A minibinder against Ferrovum 5-formyltetrahydrofolate cyclo-ligase

The binder covers a patch of 5-formyltetrahydrofolate cyclo-ligase from Ferrovum that is mostly loop, with one short helical turn. Charged side chains and exposed backbone lie there alongside proline, leucine and histidine. The binder, a helical protein of 78 residues, faces this surface with its second and third helices.

Target sequence: MNIFPSLNVDKKSLRHWALQQRAQIPPAQRERRSFDLHRLLHEHPRFQAAQVLLLYGSMGSELNTWPLLRATLKLGRSLVLPRIDRDTLMLYRVRDLDTELGPPGLWGLREPLPHLCDPVRPETLDFVLVPGLLFDRRGGRLGYGGGYYDRLLPQASHAWRLALAFREQCVDEVPREPHDLPIHEGLNDAGTFFVTTEHP

Starting binder: SEEERLAAKLKQEGEDLVAKYKKQKKAARAAGDDEQERADSEEYKKKMRAIIRELRQNVSPEISDPIVLLLAKLALSN

Predicted complex (target, then binder):
């Protein structure tokens, strides 16, 4: 279990620390550990049953999600990806990763091209892969700071909320706002680090 | 160069396709023809994906990426 940096922590400092910890994972190790987590997820009953999945396209030192996106399409399930529009995540069904995504943006993020994709209402999602910098064992999550998933997740009322993380991203406690919606489940290199007893 | 000539051709084809689609969309909406609007949209998407695929297969990202973004902006503008 990673030790939280001591006391007097603000969220900006904590995000900076978390980014540095993740960046220290060697790229070849990141790839191998991402692959192992994909195998665990492919055997997961809720993932196997899901038909309309909100995933994300990984960037930089994030756990690599791209093979998972490709596999979702190959299995004939609806792949949904987010696009930032001001304060909101807009959701789009993507059928072709080669032609329906824009070029990488400033941070390497590739987003659906709206004129080529069908919009998706969050209520139709049955699975959400939730990104984050840090996770704890109570369903807490520290995001990148924009609040996008915090605003989206309440609308995805039927979806199972699962995070894949490297064990370096798991800490004792993540700072929380009173109305933050917890994730339902977290998987890391050691297996399940959190699962809710509550139902969506 | 050959690359620049191909890119210019595909850019023009994309622009023409967007213009055609916008006219089709206005006509279908004015007629209240939801089935025609869906059919026109699917045809547009199919043809635009083909243009983008050819761009990305044959034209470097430095040239193709701005074209992809331009075509998206044109398609979404009124």
């Amino acid at each position: 279990m990673n030790i939280f940096p001591s006391l007097n922590v603000d969220k900006k400092s904590l995000r900076h620390w978390a980014l540095q910890q993740r960046a220290q994972i060697p790229p070849a190790q990141r790839e191998r550990r991402s692959f192992d987590l994909h195998r665990l997820l492919h055997e997961h009953p809720r993932f196997q049953a899901a038909q309309v999945l909100l995933l994300y396209g990984s960037m930089g030192s994030e756990l690599n999600t791209w093979p998972l996106l490709r596999a979702t399409l190959k299995l004939g399930r609806s792949l949904v990806l987010p696009r930032i529009d001001r304060d909101t995540l807009m959701l789009y069904r993507v059928r072709d990763l080669d032609t329906e995504l824009g070029p990488p943006g400033l941070w390497g993020l590739r987003e659906p091209l709206p004129h080529l994709c069908d919009p998706v209402r969050p209520e139709t999602l049955d699975f959400v892969l939730v990104p984050g910098l840090l996770f704890d064992r109570r369903g807490g999550r520290l995001g990148y700071g924009g609040g996008y998933y915090d605003r989206l997740l309440p609308q995805a009322s039927h979806a199972w909320r699962l995070a894949l993380a490297f064990r370096e991203q798991c800490v004792d406690e993540v700072p929380r706002e009173p109305h933050d919606l917890p994730i339902h489940e977290g998987l890391n290199d050691a297996g399940t680090f959190f699962v809710t007893t509550e139902h969506p | 160069s050959e690359e620049e000539r191909l890119a210019a051709k595909l850019k023009q084809e994309g622009e023409d396709l967007v213009a055609k689609y916008k006219k089709q969309k206005k006509a279908a909406r004015a007629a209240g023809d939801d089935e025609q609007e869906r059919a026109d949209s699917e045809e547009y998407k199919k043809k635009m994906r083909a243009i983008i695929r050819e761009l990305r297969q044959n034209v470097s990202p430095e040239i193709s990426d701005p074209i992809v973004l331009l075509l998206a902006k044109l398609a979404l503008s009124n």

Nothing here comes from experiment, and every structure and effect on binding is a computational prediction.

In the starting model, binder helix 2 runs past target Asp96 to Leu101 and past His115 to Asp118. Helix 3 lies against target Pro103, Pro114 and His115. Every replacement below is in the binder, and each mutant is built on and compared with the baseline, the best design up to that point.

1. The mutant is p.Met48Tyr + p.Ala72Gln, and it is predicted to be a much looser binder than the baseline. Met48 on helix 2 rests against target Leu116, and Ala72 on helix 3 against target His115. The mutant cannot be placed reliably on the target, so there are no new contacts to read. Both side chains grow and may crowd the target's helical turn, but their effects cannot be separated.

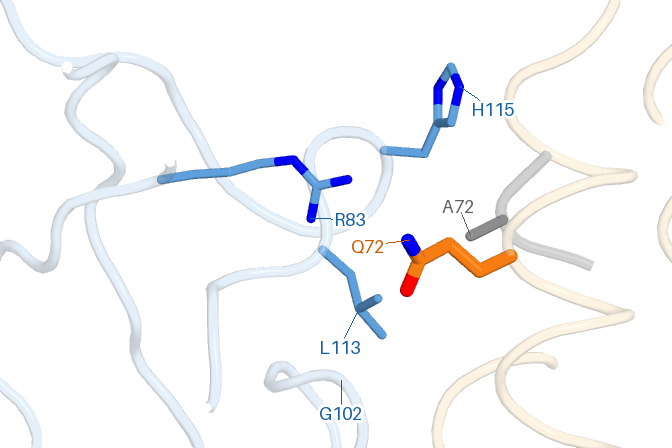
The p.Ala72Gln replacement near target Leu113 and His115, with the old side chain gray, the new one orange and target residues blue. Each close-up shows one of several predicted models, with close polar atoms joined by dashes; only those that persist from model to model count as bonds in the text.

2. Versus the baseline, p.Ile52Tyr + p.Ala72Tyr is expected to bind far worse. Ile52 on helix 2 normally sits against target Thr99, and Ala72 against target His115. With aromatic rings at both positions, no dependable complex emerges. Excess bulk is a reasonable guess, though either ring could be responsible.

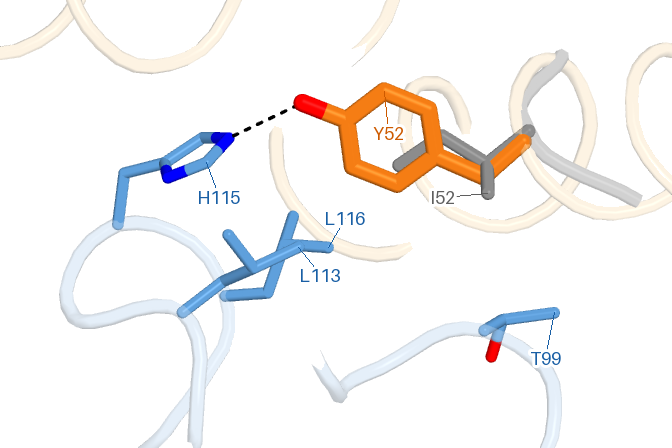
The p.Ile52Tyr replacement with target Thr99, Leu113, His115 and Leu116.

3. The replacement p.Arg49Phe is predicted to be strongly detrimental to binding. Arg49 on helix 2 lies along target Thr99 and Glu100 and forms a salt bridge with that glutamate. Phenylalanine offers surface for packing but nothing to pair with a carboxylate. That may be why the mutant finds no convincing orientation on the target.

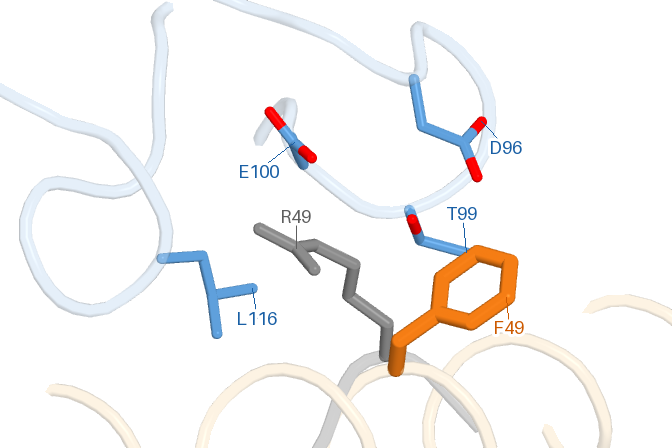
The p.Arg49Phe replacement, laid onto the earlier design's pose, with target Asp96, Thr99, Glu100 and Leu116.

4. With p.Arg56Pro, the modelled binder is much looser than the baseline. Arg56 on helix 2 hydrogen-bonds to the backbone of target Asp98 and Leu101, despite the nearby positive charge of target Arg110. Proline cannot donate those bonds and also tends to break helices. Either effect could explain why the mutant's placement is uncertain.

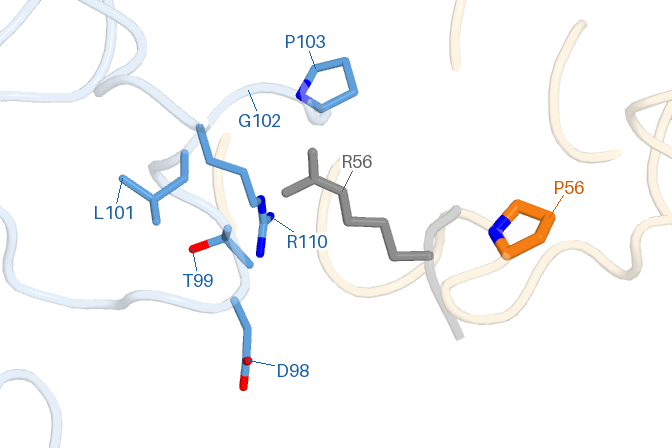
The p.Arg56Pro replacement, laid onto the earlier design's pose, with target Asp98, Leu101 and Arg110.

5. Against the baseline, p.Ala72Arg + p.Leu76Ala binds far worse in the prediction. Both positions are on helix 3, where Ala72 meets target His115 and Leu76 covers target Pro114 and His115. One replacement adds a long charged chain while the other removes nonpolar surface, and no trustworthy complex results. Every mutant so far that enlarges position 72 has fared badly, but always alongside another replacement.

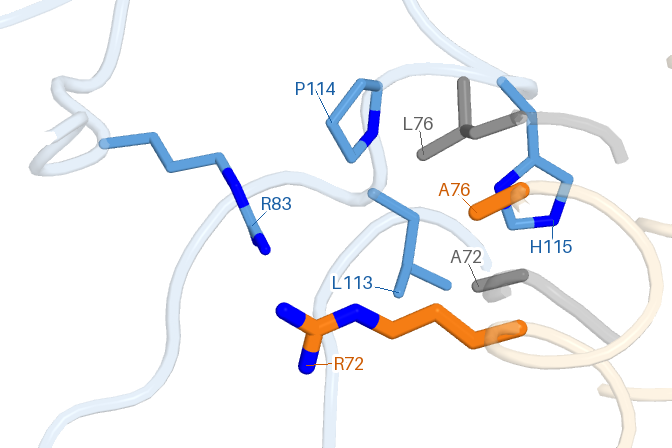
The p.Ala72Arg and p.Leu76Ala replacements with target Arg83, Leu113, Pro114 and His115.

6. The replacement p.Glu42Arg is likely to be about neutral for binding. Glu42 on helix 2 sits near target Asp118, so reversing its charge removes a possible repulsion. The arginine, however, makes no lasting contact with the target. I infer that this position is too peripheral for its charge to matter much, and the baseline keeps Glu42.

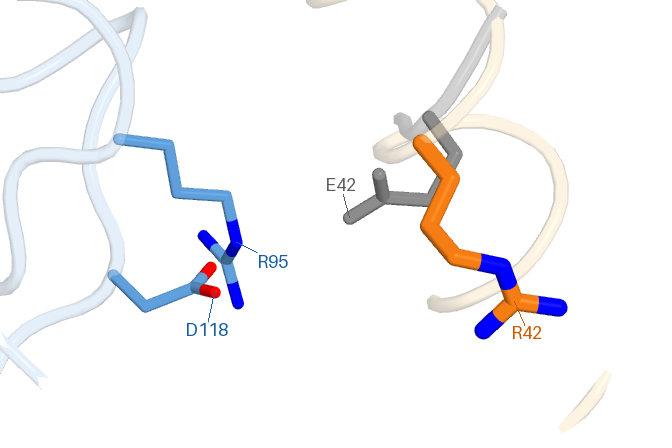
The p.Glu42Arg replacement with target Arg95 and Asp118.

7. The next mutant is p.Ser41Val, and it is predicted to be a tighter binder than the baseline. Neither serine nor valine at this helix 2 position is in steady contact with the target, so the contacts do not explain the gain. Valine might improve packing within the binder, but that is conjecture. Val41 is carried into the new baseline.

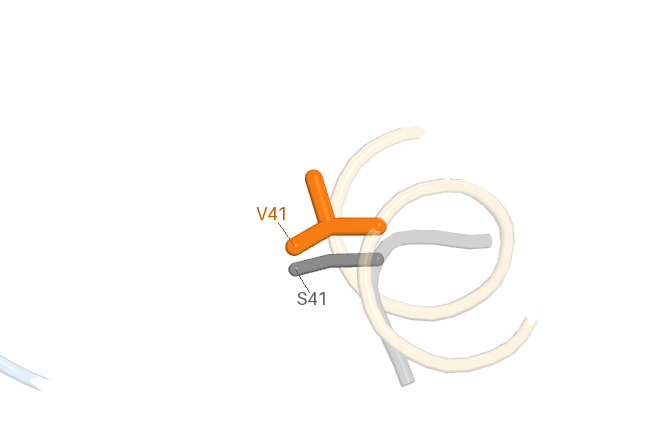
The p.Ser41Val replacement, with no target residue close enough to be drawn.

8. Versus the baseline, p.Lys23Ala + p.Ala72Ser is expected to bind better. Position 23 on helix 1 has no sustained target contact before or after. Where Ala72 rested on target His115, Ser72 only grazes target Leu113, Pro114 and His115. A small side chain appears to be tolerated here, but these light contacts do not account for the gain, and neither replacement can be credited alone. Both join the baseline.

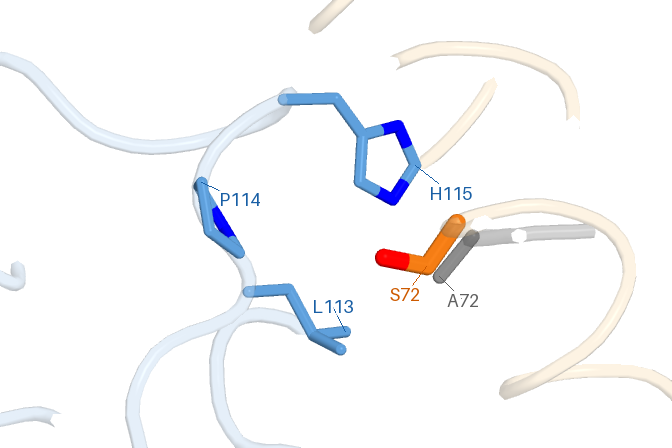
The p.Ala72Ser replacement with target Leu113, Pro114 and His115.

9. The replacement p.Arg49Tyr is predicted to be highly detrimental to binding. In the current baseline, Arg49 lies on target Thr99 and Glu100, forms its salt bridge with Glu100 and hydrogen-bonds to the backbone of target Leu116. Tyrosine keeps the packing and the backbone bond, and even adds packing against Leu116, but it offers Glu100 only a neutral hydrogen bond. Taken with the phenylalanine mutant, this suggests that the positive charge matters and an aromatic ring cannot stand in for it.

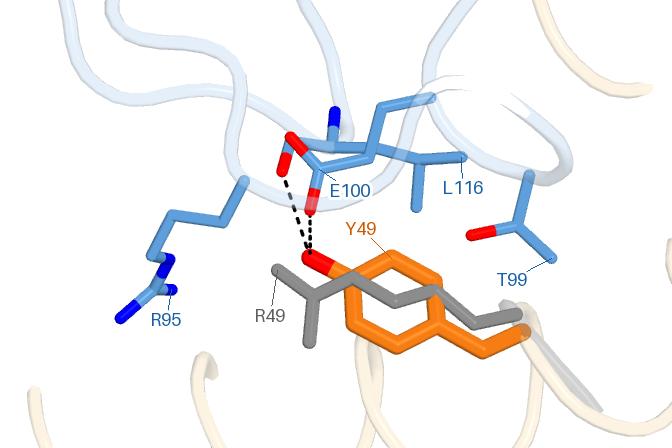
The p.Arg49Tyr replacement with target Arg95, Thr99, Glu100 and Leu116.

10. For p.Ile52Thr + p.Val68Arg, the computed result is a much looser binder than the baseline. Thr52 still lies against target Thr99, though with less nonpolar surface. On helix 3, Val68 only brushes target Pro103 and Leu113, whereas Arg68 hydrogen-bonds to the backbone of target Leu101 and brings its charge close to target Arg110.

The binder's other contacts shift too. Arg56 loses its bond to the Leu101 backbone and instead packs against target Asp98 and forms a salt bridge with it. Arg49 comes off Thr99, and Lys45 gains a hydrogen bond to the backbone of target Cys117. Arg68 may be displacing Arg56 in an already positive neighborhood, although Thr52 could also contribute to the loss.

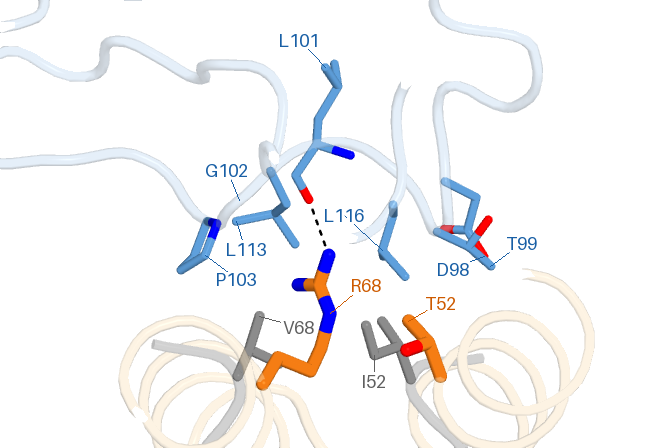
The p.Val68Arg and p.Ile52Thr replacements with target Thr99, Leu101, Pro103 and Leu113.

11. Compared with the baseline, p.Glu15Lys is predicted to bind better. Position 15 is on helix 1, and neither side chain engages the target in any steady way, so the contacts give no explanation. A more positive binder might suit the acidic residues of this patch, but p.Glu42Arg brought no such benefit, so I would not make it a rule. Lys15 is carried forward.

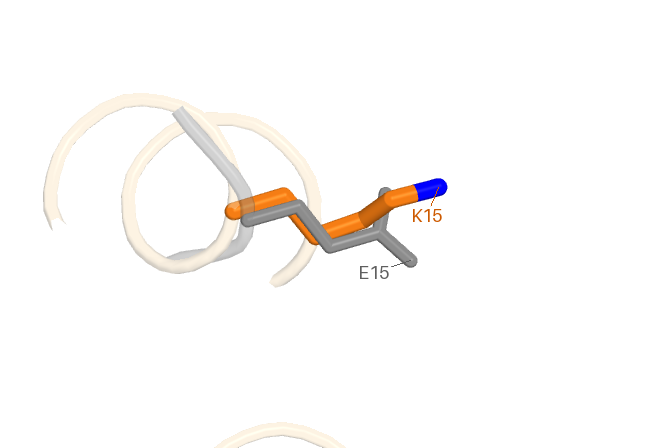
The p.Glu15Lys replacement, with no target residue close enough to be drawn.

12. The replacement p.Ala50Glu is likely to be roughly neutral for binding. Although it is next to Arg49 on helix 2, position 50 makes no persistent target contact as either alanine or glutamate. Neighboring residues in a helix point in different directions, which probably keeps the new charge out of the way. The baseline retains Ala50.

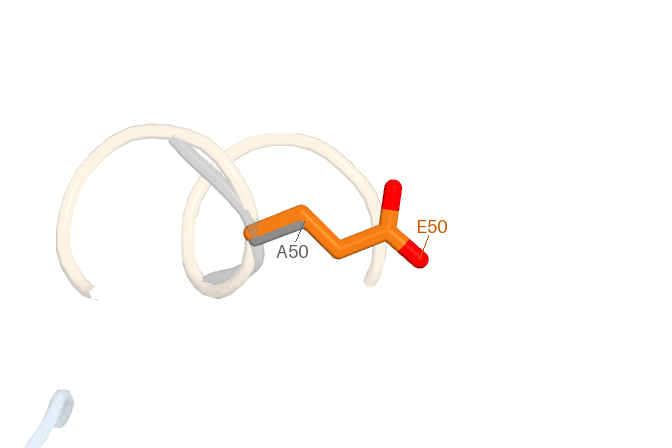
The p.Ala50Glu replacement, with no target residue close enough to be drawn.

13. The mutant p.Asp65Phe is modelled as a far looser binder than the baseline. Asp65 on helix 3 rests against target Pro103, and the phenylalanine extends that contact to target Pro104. Aromatic rings often stack well on proline, so the contacts do not explain the loss. The aspartate may have a role within the binder, or the site may be too exposed to suit a large nonpolar group.

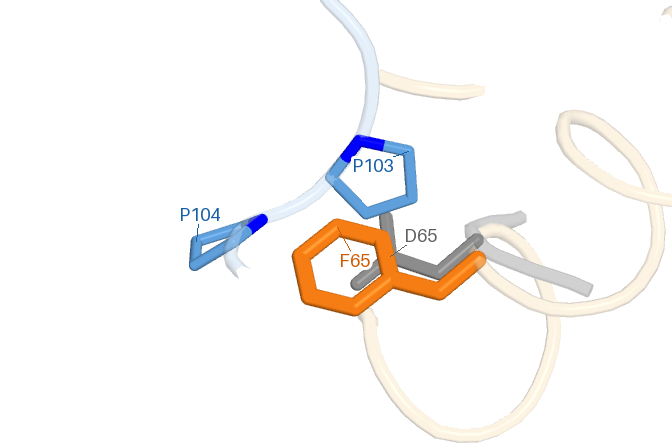
The p.Asp65Phe replacement with target Pro103 and Pro104.

14. Versus the baseline, p.Tyr44Phe is expected to bind much worse. Tyr44 on helix 2 both packs against target His115 and hydrogen-bonds to it. Phenylalanine preserves the packing and loses the bond. Since the two side chains differ only by a hydroxyl, this is good reason to infer that the hydrogen bond is an important anchor.

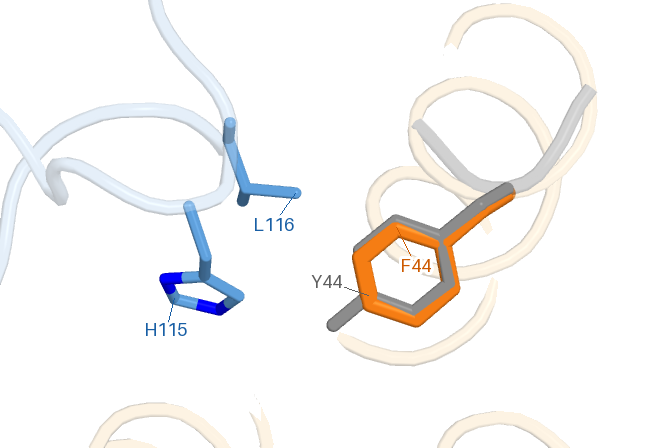
The p.Tyr44Phe replacement with target His115 and Leu116.

15. The replacement p.Ile52Leu is predicted to be detrimental to binding. Isoleucine sits firmly against target Thr99, whereas leucine makes only glancing contact with target Thr99, Leu113 and Leu116. The two have the same size and similar hydrophobicity, so shape is the probable cause. Branching close to the backbone seems to put the bulk of isoleucine where Thr99 can meet it.

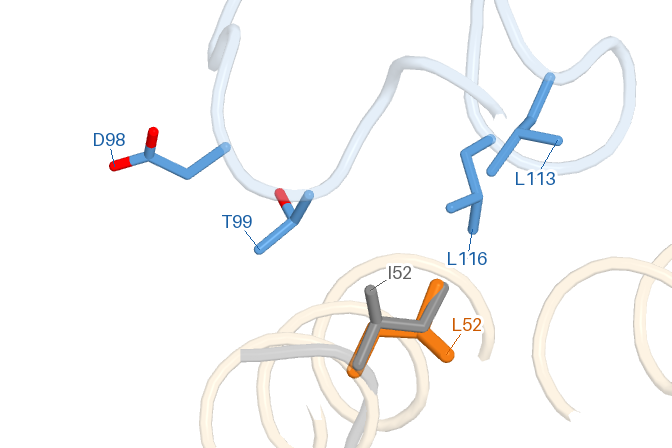
The p.Ile52Leu replacement with target Thr99, Leu113 and Leu116.

16. With p.Lys45Ile, the predicted binder is much looser than the baseline. Lys45 on helix 2 lays its hydrocarbon stem on target Leu116 and forms a salt bridge with target Asp118. Isoleucine keeps the Leu116 contact but cannot pair with the aspartate. Binder Arg49 also loses its bond to the Leu116 backbone, and binder Glu42 is no longer close to Asp118. The salt bridge plausibly holds this part of the helix in position.

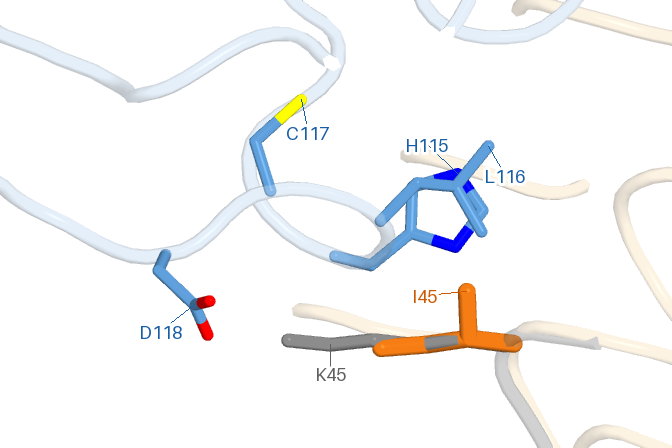
The p.Lys45Ile replacement with target Leu116, Cys117 and Asp118.

17. Against the baseline, p.Ile52Pro is computed to bind far worse. The isoleucine that rests on target Thr99 gives way to a residue with no backbone amide hydrogen, and the mutant has no well-defined position on the target. Proline probably both spoils the fit and distorts helix 2 between Arg49 and Arg53, which reach the target's acidic loop.

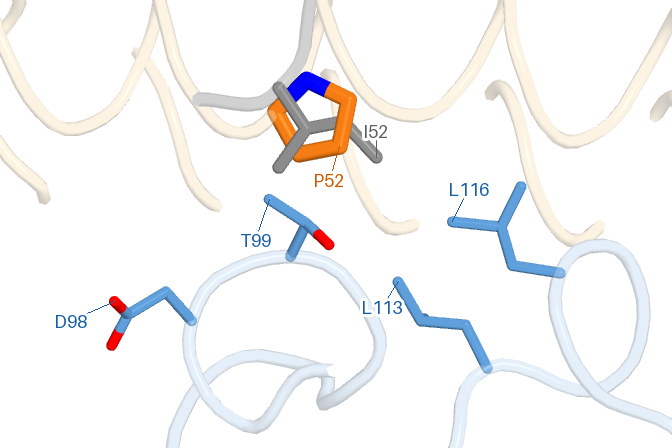
The p.Ile52Pro replacement with target Asp98, Thr99, Leu113 and Leu116.

The best design overall is the baseline established by mutant 11, carrying p.Glu15Lys + p.Lys23Ala + p.Ser41Val + p.Ala72Ser. It is predicted to bind far better than the starting design, and its interface is modelled with confidence.

Final binder: SEEERLAAKLKQEGKDLVAKYKAQKKAARAAGDDEQERADVEEYKKKMRAIIRELRQNVSPEISDPIVLLLSKLALSN

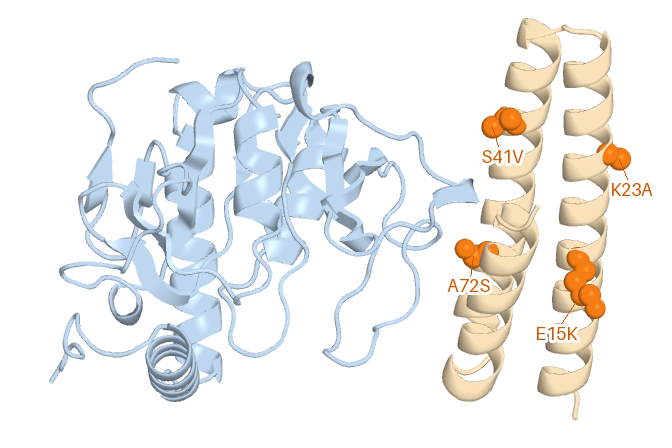
The whole final complex, with the target pale blue, the binder pale orange and the side chains that differ from the start as orange spheres.

The predictions favor a binder whose helix 2 combines packing with specific polar bonds. They call for tyrosine at 44, with its hydroxyl available to target His115, and for positive side chains at 45 and 49, here lysine and arginine, to pair with target Asp118 and Glu100. At 52 they prefer isoleucine against target Thr99, and at 56 arginine to reach the target backbone at Asp98 and Leu101, though only proline was tried in its place. Binder Arg53 pairs with target Asp96 and Met48 covers target Leu116, but neither was tested alone.

On helix 3, the favored design keeps Asp65 and Leu69 against target Pro103, Val68 against Leu113, Ala75 against His115, and Leu76 against Pro114 and His115. A small residue appears the safest choice at 72.

The predictions argue against proline in the binding stretch of helix 2, uncharged substitutes at 45 and 49, loss of the Tyr44 hydroxyl and phenylalanine at 65. With less certainty, they also disfavor bulk at 72 and arginine at 68, near target Arg110. The predicted gains came from keeping the main contacts intact and changing residues at the edge of the interface or away from it, for reasons the contacts leave open.